# Minibinder edits against a Bergeyella zoohelcum lipocalin-like domain-containing protein

Target sequence: MKKLLLSTLVAMSFVACDRDSDSPIVGTWKISKENVYDGKTNALLISQDVAPCENKNTIQFFNDGKLQSHTFEELNGVCEDMGTDQGTYTYNANTKMLRMETPVGTFTDEVLKLTDTELEVADDTGGEDFNGDGVNDRYTLLFTRVN

Starting binder: MRRYLYKKPFGPPRKSFYEKSKKFLEDVLEIADLTEEDREDILYVIENIEDLSGKEINAFQIKIYLKYREQLQ

Folding the sequences together gives this model.
Amino acid sequence: MKKLLLSTLVAMSFVACDRDSDSPIVGTWKISKENVYDGKTNALLISQDVAPCENKNTIQFFNDGKLQSHTFEELNGVCEDMGTDQGTYTYNANTKMLRMETPVGTFTDEVLKLTDTELEVADDTGGEDFNGDGVNDRYTLLFTRVN
Amino acid sequence: MRRYLYKKPFGPPRKSFYEKSKKFLEDVLEIADLTEEDREDILYVIENIEDLSGKEINAFQIKIYLKYREQLQ
């Protein structure tokens, strides 16, 4: 019996297409839930699905720092397309602060969760003591990624 | 009872938000055994709802819901 010695070095044919990726916040996000967390225990006190029609509301963050919201409203039993609003944003991943400038004002929200599929923001920085336990609680909006 | 807590993030509160918020508070007036102070506060918010910010209305609704949640189930 002859021993076969296979000394073939497999040339790596991998071609790395190293592209700059967009910021994780870039994309389109659909409103999903409103949440309230106990500031003392971090327990979920309230979790409520956003109802149809309003659950069609989206916000899109562009890579160039622009944003676009698209909103819907139920009027006389009919879900009406209320159109889009334009704005700008910055997101600081170190501080988790999302600053948005819109036709109706400037908003600064803390990003509590940002994954490939979920974005959760505090609707108000600082919150309020909703349950009277002496520690401010948190009202949040949870979005799911569309794109 | 579904509480309507939605705050619209971009723009003034919409008419539907005011209507749904008033409806929630009216249901609380009917269902819950309120203190006199809480009843008067709810009536004030209902009467003046279009003069309040969406943040103020939402914060008030959350406080009322949490205080009386066992009666609102």

All structures and outcomes here come from computational prediction, so real binding may differ.

## Round 1: L43E

Binder L43, in helix 2, has no stable contact with the target. With glutamate there, the design scores about level with the parent sequence, which stays. E43 makes no stable contact either, which probably explains the tolerance.

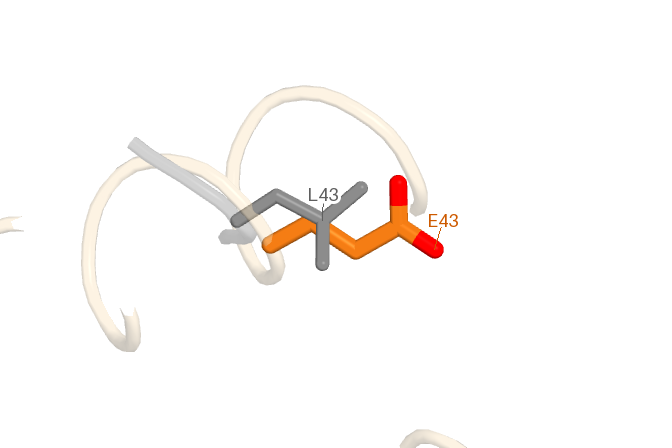
L43E, with no target residue near enough to draw; close-ups show old side chains in gray, new ones in orange and target residues in blue. These views use one predicted model apiece and draw its polar contacts as dashes; the text goes by what most predictions agree on, which may be fewer bonds.

## Round 2: K15F/S16M/L66Q

In binder helix 1, K15 grazes target E73 and S16 hydrogen-bonds to it. L66, in helix 3, rests against target L45, I46, F130 and N131.

The variant scores far below the parent sequence and cannot be placed reliably on the target. Polar glutamine may suit that largely hydrophobic patch poorly, but any of the edits could be responsible.

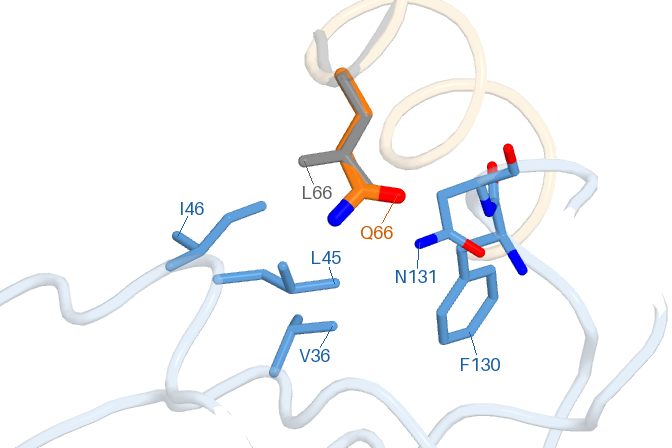
L66Q beside target V36, L45, I46, F130 and N131.

## Round 3: Y4K

Y4, in the binder's N-terminal loop, only brushes target Q48. Lysine scores below the parent sequence. K4 meets target A51, but the binder shifts and its K63 loses target E128 and F130. The ring may help position the binder despite its light contact.

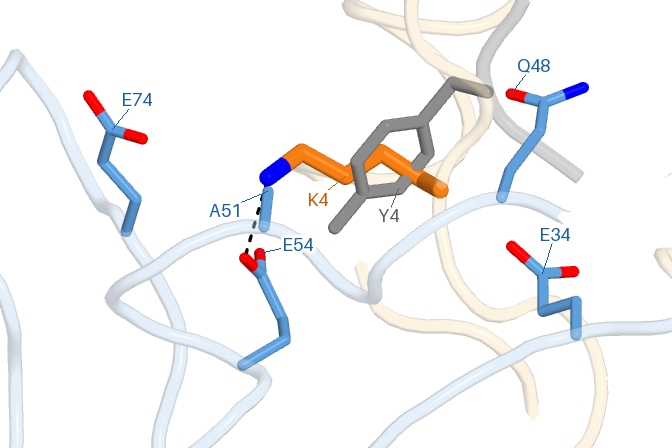
Y4K with target E34, Q48, A51, E54 and E74.

## Round 4: S16H

Binder S16 hydrogen-bonds to target E73 through both backbone and side chain. The histidine variant scores below the parent sequence. H16 lies against target L75 instead, and as the binder moves, the salt bridge from its K20 to target E74 breaks. The ring may be too bulky to preserve serine's bonding geometry.

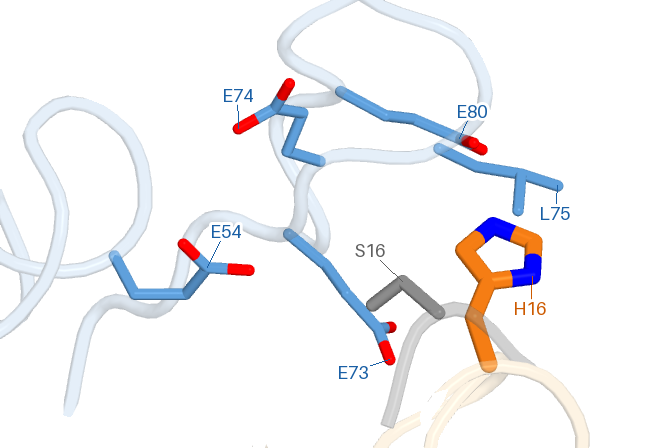
S16H near target E54, E73, E74 and L75.

## Round 5: S16L/K55Y/N58W

Binder S16 bonds to target E73. In helix 3, K55 has no lasting contact and N58 leans on target Y139. Together, the edits score below the parent sequence.

L16 touches target E73 and L75, Y55 hydrogen-bonds to target E128, and W58 spans target F130 and Y139. However, the binder shifts, and both residue 16 and R14 lose their polar bonds. Those losses may outweigh the added packing.

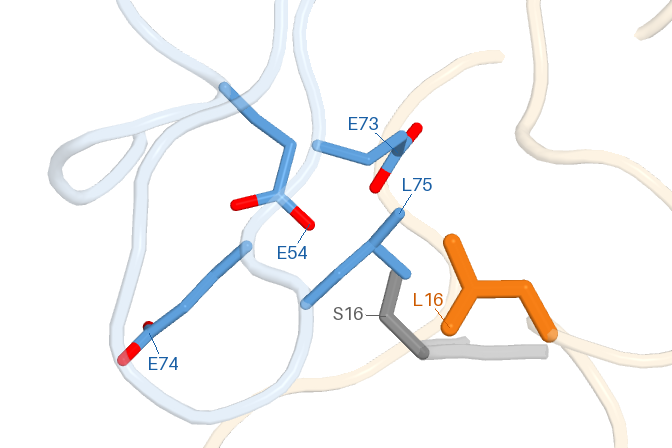
S16L near target E54, E73, E74 and L75.

## Round 6: R2M/L5F/I62A

In the binder's loop, R2 has no stable partner and L5 touches target I46. I62, in helix 3, nestles against target V36, F130 and Y139. This combination scores far below the parent sequence.

M2 forms a backbone hydrogen bond with target Q48 and F5 meets target E54, while A62 hardly reaches the hydrophobic patch. Leaving that patch underfilled is a plausible cause, though I62A is not tested alone.

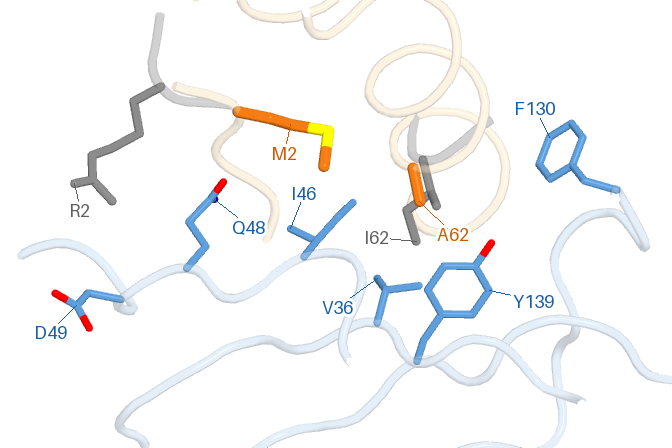
I62A and R2M with target V36, I46, Q48, D49, F130 and Y139.

## Round 7: G11I

Binder G11 sits in the loop, in faint contact with target V104. Isoleucine scores far below the parent sequence, and the predicted placement becomes unreliable. The loop may need a backbone shape, or a close approach, that a branched side chain prevents.

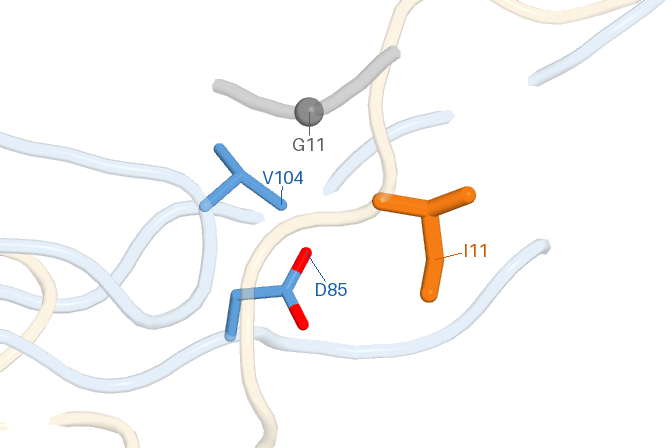
G11I with target D85 and V104.

## Round 8: R3N/F10Y/K63E

In the binder's loop, R3 skims target I46 and Q48, and F10 sits among target I59, S69, M100 and T102. K63, in helix 3, touches target F130 and forms a salt bridge with target E128. The result scores below the parent sequence.

The binder shifts and N3 holds no contact. Y10 reaches target V121, L141 and F143 and hydrogen-bonds to target D109. E63 loses the salt bridge, and repulsion from target E128 may contribute to the drop.

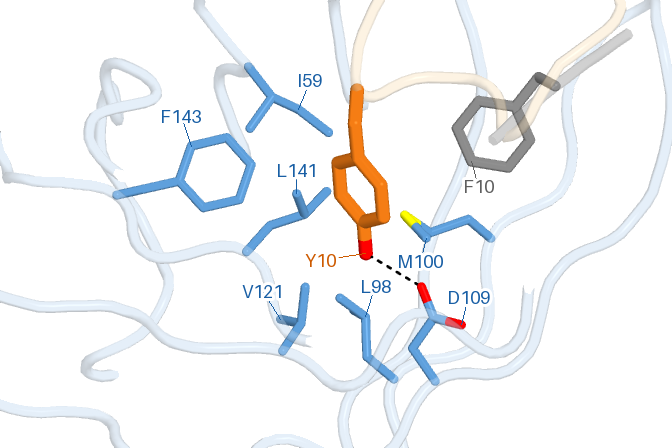
F10Y among target I59, M100, D109, V121, L141 and F143.

## Round 9: R2Q/F10M/L66E

Binder R2 has no stable contact, F10 occupies the pocket around target M100, and L66 covers target L45, I46 and F130. The edited binder scores far below the parent sequence, with no dependable placement. Removing the ring from one hydrophobic site and putting charge into another could each be costly.

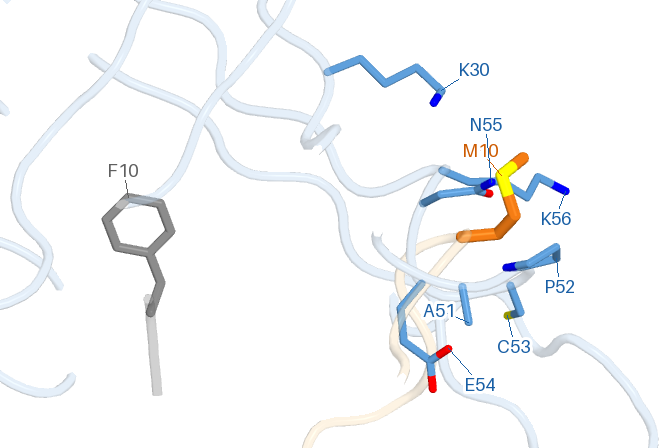
F10M, with target K30 and A51 through K56 drawn.

## Round 10: L5G/P12K/Y65F

Binder L5 and helix 3 residue Y65 both touch target I46, and loop residue P12 touches target V104. These edits score below the parent sequence.

F65 keeps its contact, but G5 and K12 hold none, and the binder moves. Adding glycine and removing proline may leave the loop too flexible.

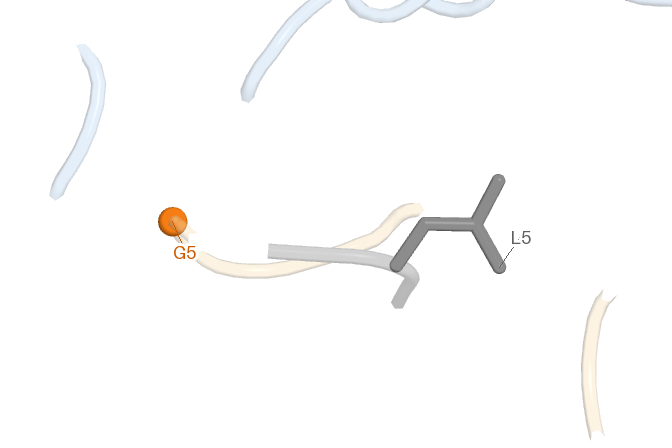
L5G, with no target residue near enough to draw.

## Round 11: R3A/S16A/L66F

Binder R3 grazes target I46 and Q48, S16 bonds to target E73, and L66 lies on the patch around target F130. The variant scores far below the parent sequence, and its position on the target is uncertain. Alanine lacks serine's hydroxyl and phenylalanine may crowd the patch, but their effects cannot be separated.

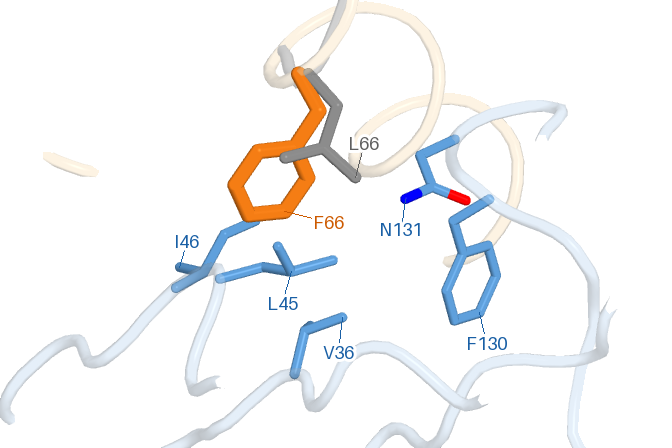
L66F beside target V36, L45, I46, F130 and N131.

## Round 12: K20R

Binder K20, in helix 1, forms a salt bridge with target E74. Arginine scores above the parent sequence and is carried forward.

R20 keeps the bridge and also lies against E74, probably helped by its broad guanidinium group. Elsewhere, binder L5 gains contact with target E34, and K8 with target F107.

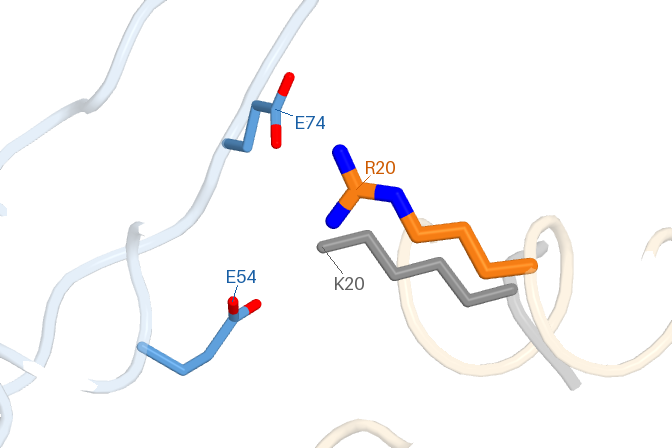
K20R with target E54 and E74.

## Round 13: R3E/L5F/R14S

In the binder's loop, R3 now hydrogen-bonds to target Q48 and L5 touches target E34. R14 bonds to target T71, touches target M82 and forms a salt bridge with target E73. The trio scores above the parent sequence and replaces it.

E3 only brushes Q48, and S14 keeps just a contact with E73. F5 adds a backbone hydrogen bond to E34. The binder shifts, bringing its Y4 against target V50 and its Y6 against target I31, with another backbone bond to E34. Better seating of the loop may outweigh R14's lost bonds. L5F also appeared in round 6, so its company evidently matters.

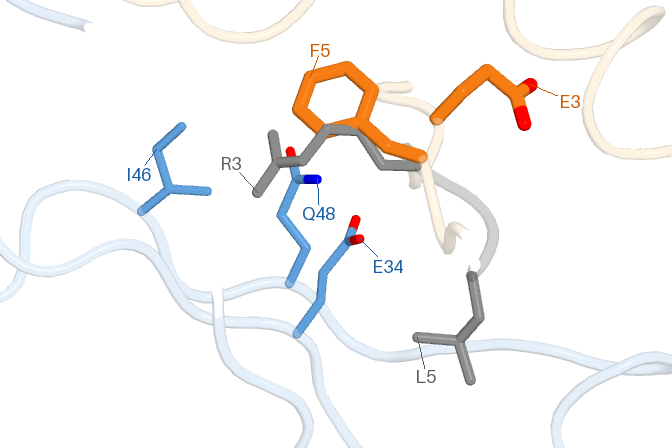
L5F and R3E with target E34, I46 and Q48.

## Round 14: P9L/K15R/K63Y

Binder loop residue P9 touches target L141, and K15 touches target L75 and bonds through its backbone to target E73. K63 pairs with target E128 and touches target F130. The new design scores far below the parent sequence.

L9 meets target M100, while R15 and Y63 keep only faint contacts. The binder shifts, its Y4 leaves target V50 and A51, and its F5 loses the bond to target E34. Losing proline's rigidity or lysine's salt bridge could be responsible.

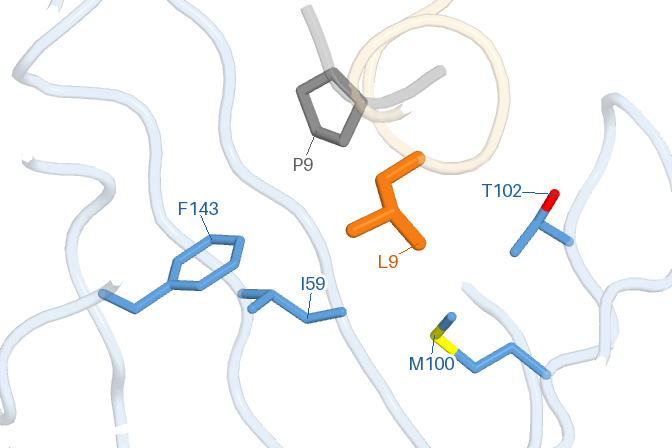
P9L with target I59, M100, T102 and F143.

## Round 15: K15R/S16N/N58Q

Binder K15 contacts target E73 and L75, S16 now hydrogen-bonds to target E54 and E73, and N58 rests on target Y139. Scoring above the parent sequence, this variant becomes the new parent.

R15 has no stable contact, and N16 only skims target E54 and E74, so the bonds from position 16 are dispensable here. The longer Q58 adds a hydrogen bond to Y139, and binder K55 gains one to the backbone of target D123. These helix 3 bonds may explain the gain, though no edit is isolated.

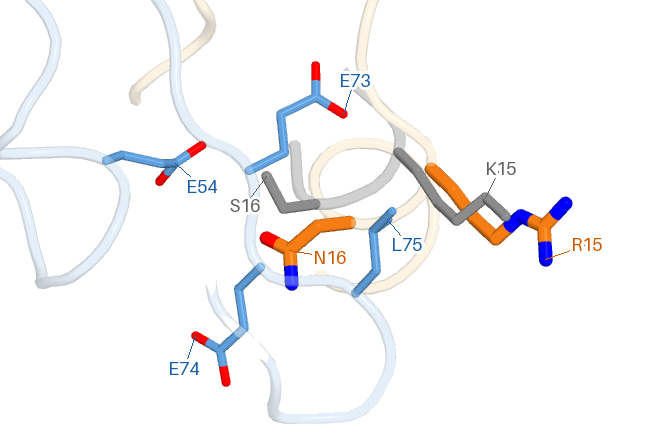
S16N and K15R near target E54, E73, E74 and L75.

## Round 16: F5L

Binder F5 makes a backbone hydrogen bond to target E34. Returning to leucine scores far below the parent sequence.

L5 keeps that bond and touches target I46, but binder Y4 loses target V50 and its hydrogen bonds to target A51 and E54. In this background, phenylalanine seems to hold its neighbor in place.

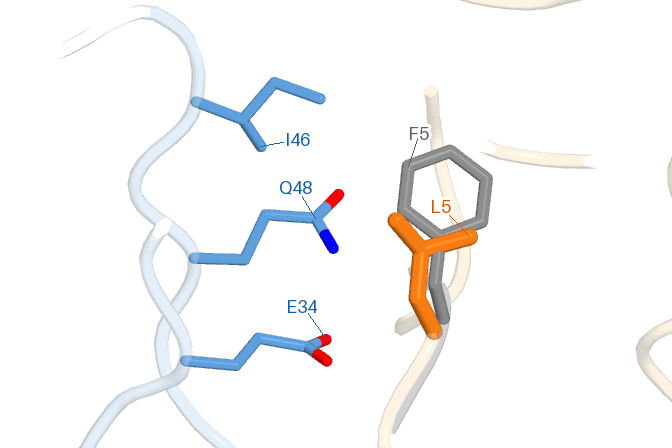
F5L with target E34, I46 and Q48.

## Round 17: E3D/Y4S/Q58M

Binder E3 bonds through its backbone to target Q48. Y4 lies against target V50 and A51 and hydrogen-bonds to target E54 and the A51 backbone, while Q58 bonds to target Y139. The set scores far below the parent sequence.

D3 hardly reaches Q48, S4 trades the tyrosine's contacts for a bond to target E34, and M58 touches Y139 without bonding. Losing the ring and glutamine's amide probably loosens both the loop and helix 3.

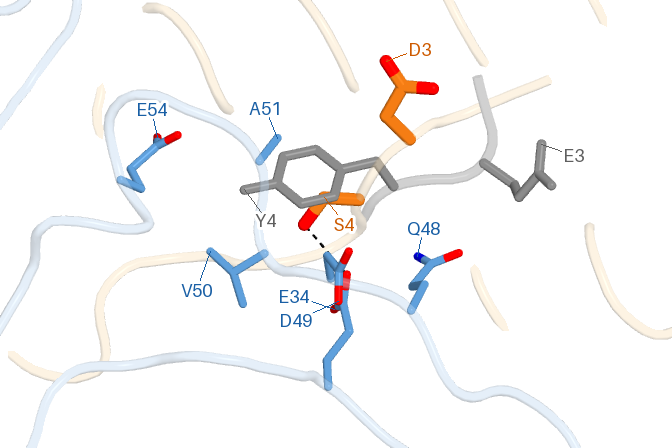
Y4S and E3D with target E34, Q48, V50, A51 and E54.

## Round 18: E3Q/S14P/L66I

Binder E3 bonds to target Q48, S14 touches target E73, and L66 contacts target L45, I46 and F130. Here the design scores far below the parent sequence.

Q3 loses its contact, P14 still touches E73, and I66 no longer reaches F130. Binder Y4 also loses its bond to target A51. Isoleucine's branching may fit the patch poorly, or proline may distort the loop.

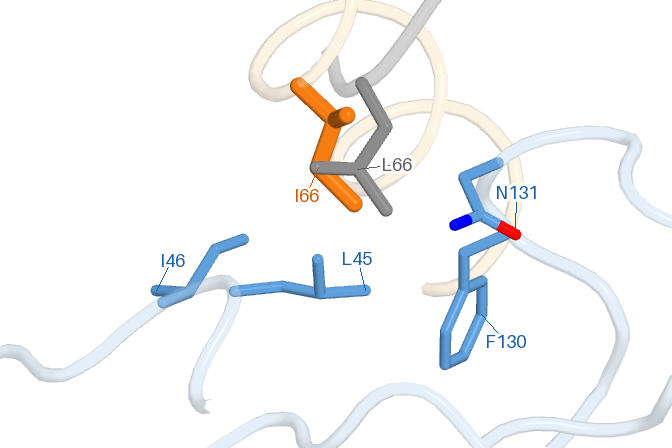
L66I beside target L45, I46, F130 and N131.

## Round 19: E3L/F5L/R20K

Binder E3 and F5 make backbone bonds to target Q48 and E34 respectively, and R20 now forms a salt bridge with target E54. This variant scores below the parent sequence.

L3 keeps its bond and touches target I46, L5 meets target E34 and Y139, and K20 merely grazes target E74. As in round 16, binder Y4 loses target V50 and its bond to target A51, which may add to the cost of the missing salt bridge.

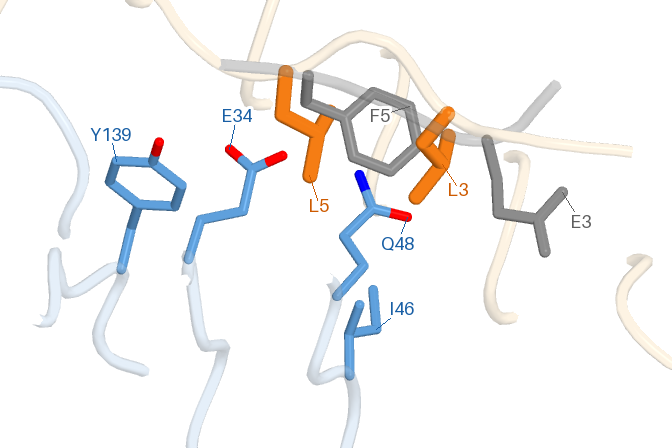
F5L and E3L with target E34, I46, Q48 and Y139.

## Resulting design

The best design comes from round 15 and carries R3E/L5F/R14S/K15R/S16N/K20R/N58Q. It scores far above the starting binder, and its interface is predicted with confidence.

Final sequence: MREYFYKKPFGPPSRNFYERSKKFLEDVLEIADLTEEDREDILYVIENIEDLSGKEIQAFQIKIYLKYREQLQ

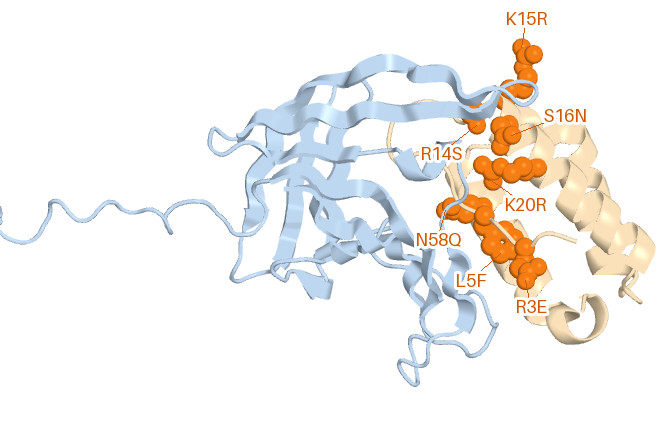
The final complex, with the target in pale blue, the binder in pale orange and the changed side chains as orange spheres.

## What the target wants

The predictions favor an aromatic N-terminal loop. Binder Y4 and Y6 cover target V50, with hydrogen bonds to target E54 and N57 respectively. F5 appears to support Y4, and the backbone of binder residues 5 and 6 bonds to target E34. F10 fills the pocket lined by target I59, M100 and F107, with glycine preferred over isoleucine at position 11.

In helix 3, they favor aliphatic side chains at binder positions 62 and 66, with Y65 alongside, over target V36, L45, I46, F130 and Y139. Every variant that changes I62 or L66 scores far below its parent, although each carries other edits. Around this patch, binder Q58 bonds to target Y139, and K55 and R69 bond to the target's backbone.

The acidic region around target E54, E73 and E74 is predicted to suit positive partners, with arginine preferred over lysine at binder position 20 and K8 pairing with E73. The predictions argue against losing the rings at binder positions 4 and 5, putting a branched side chain at 11, or placing histidine or large hydrophobic residues at 16.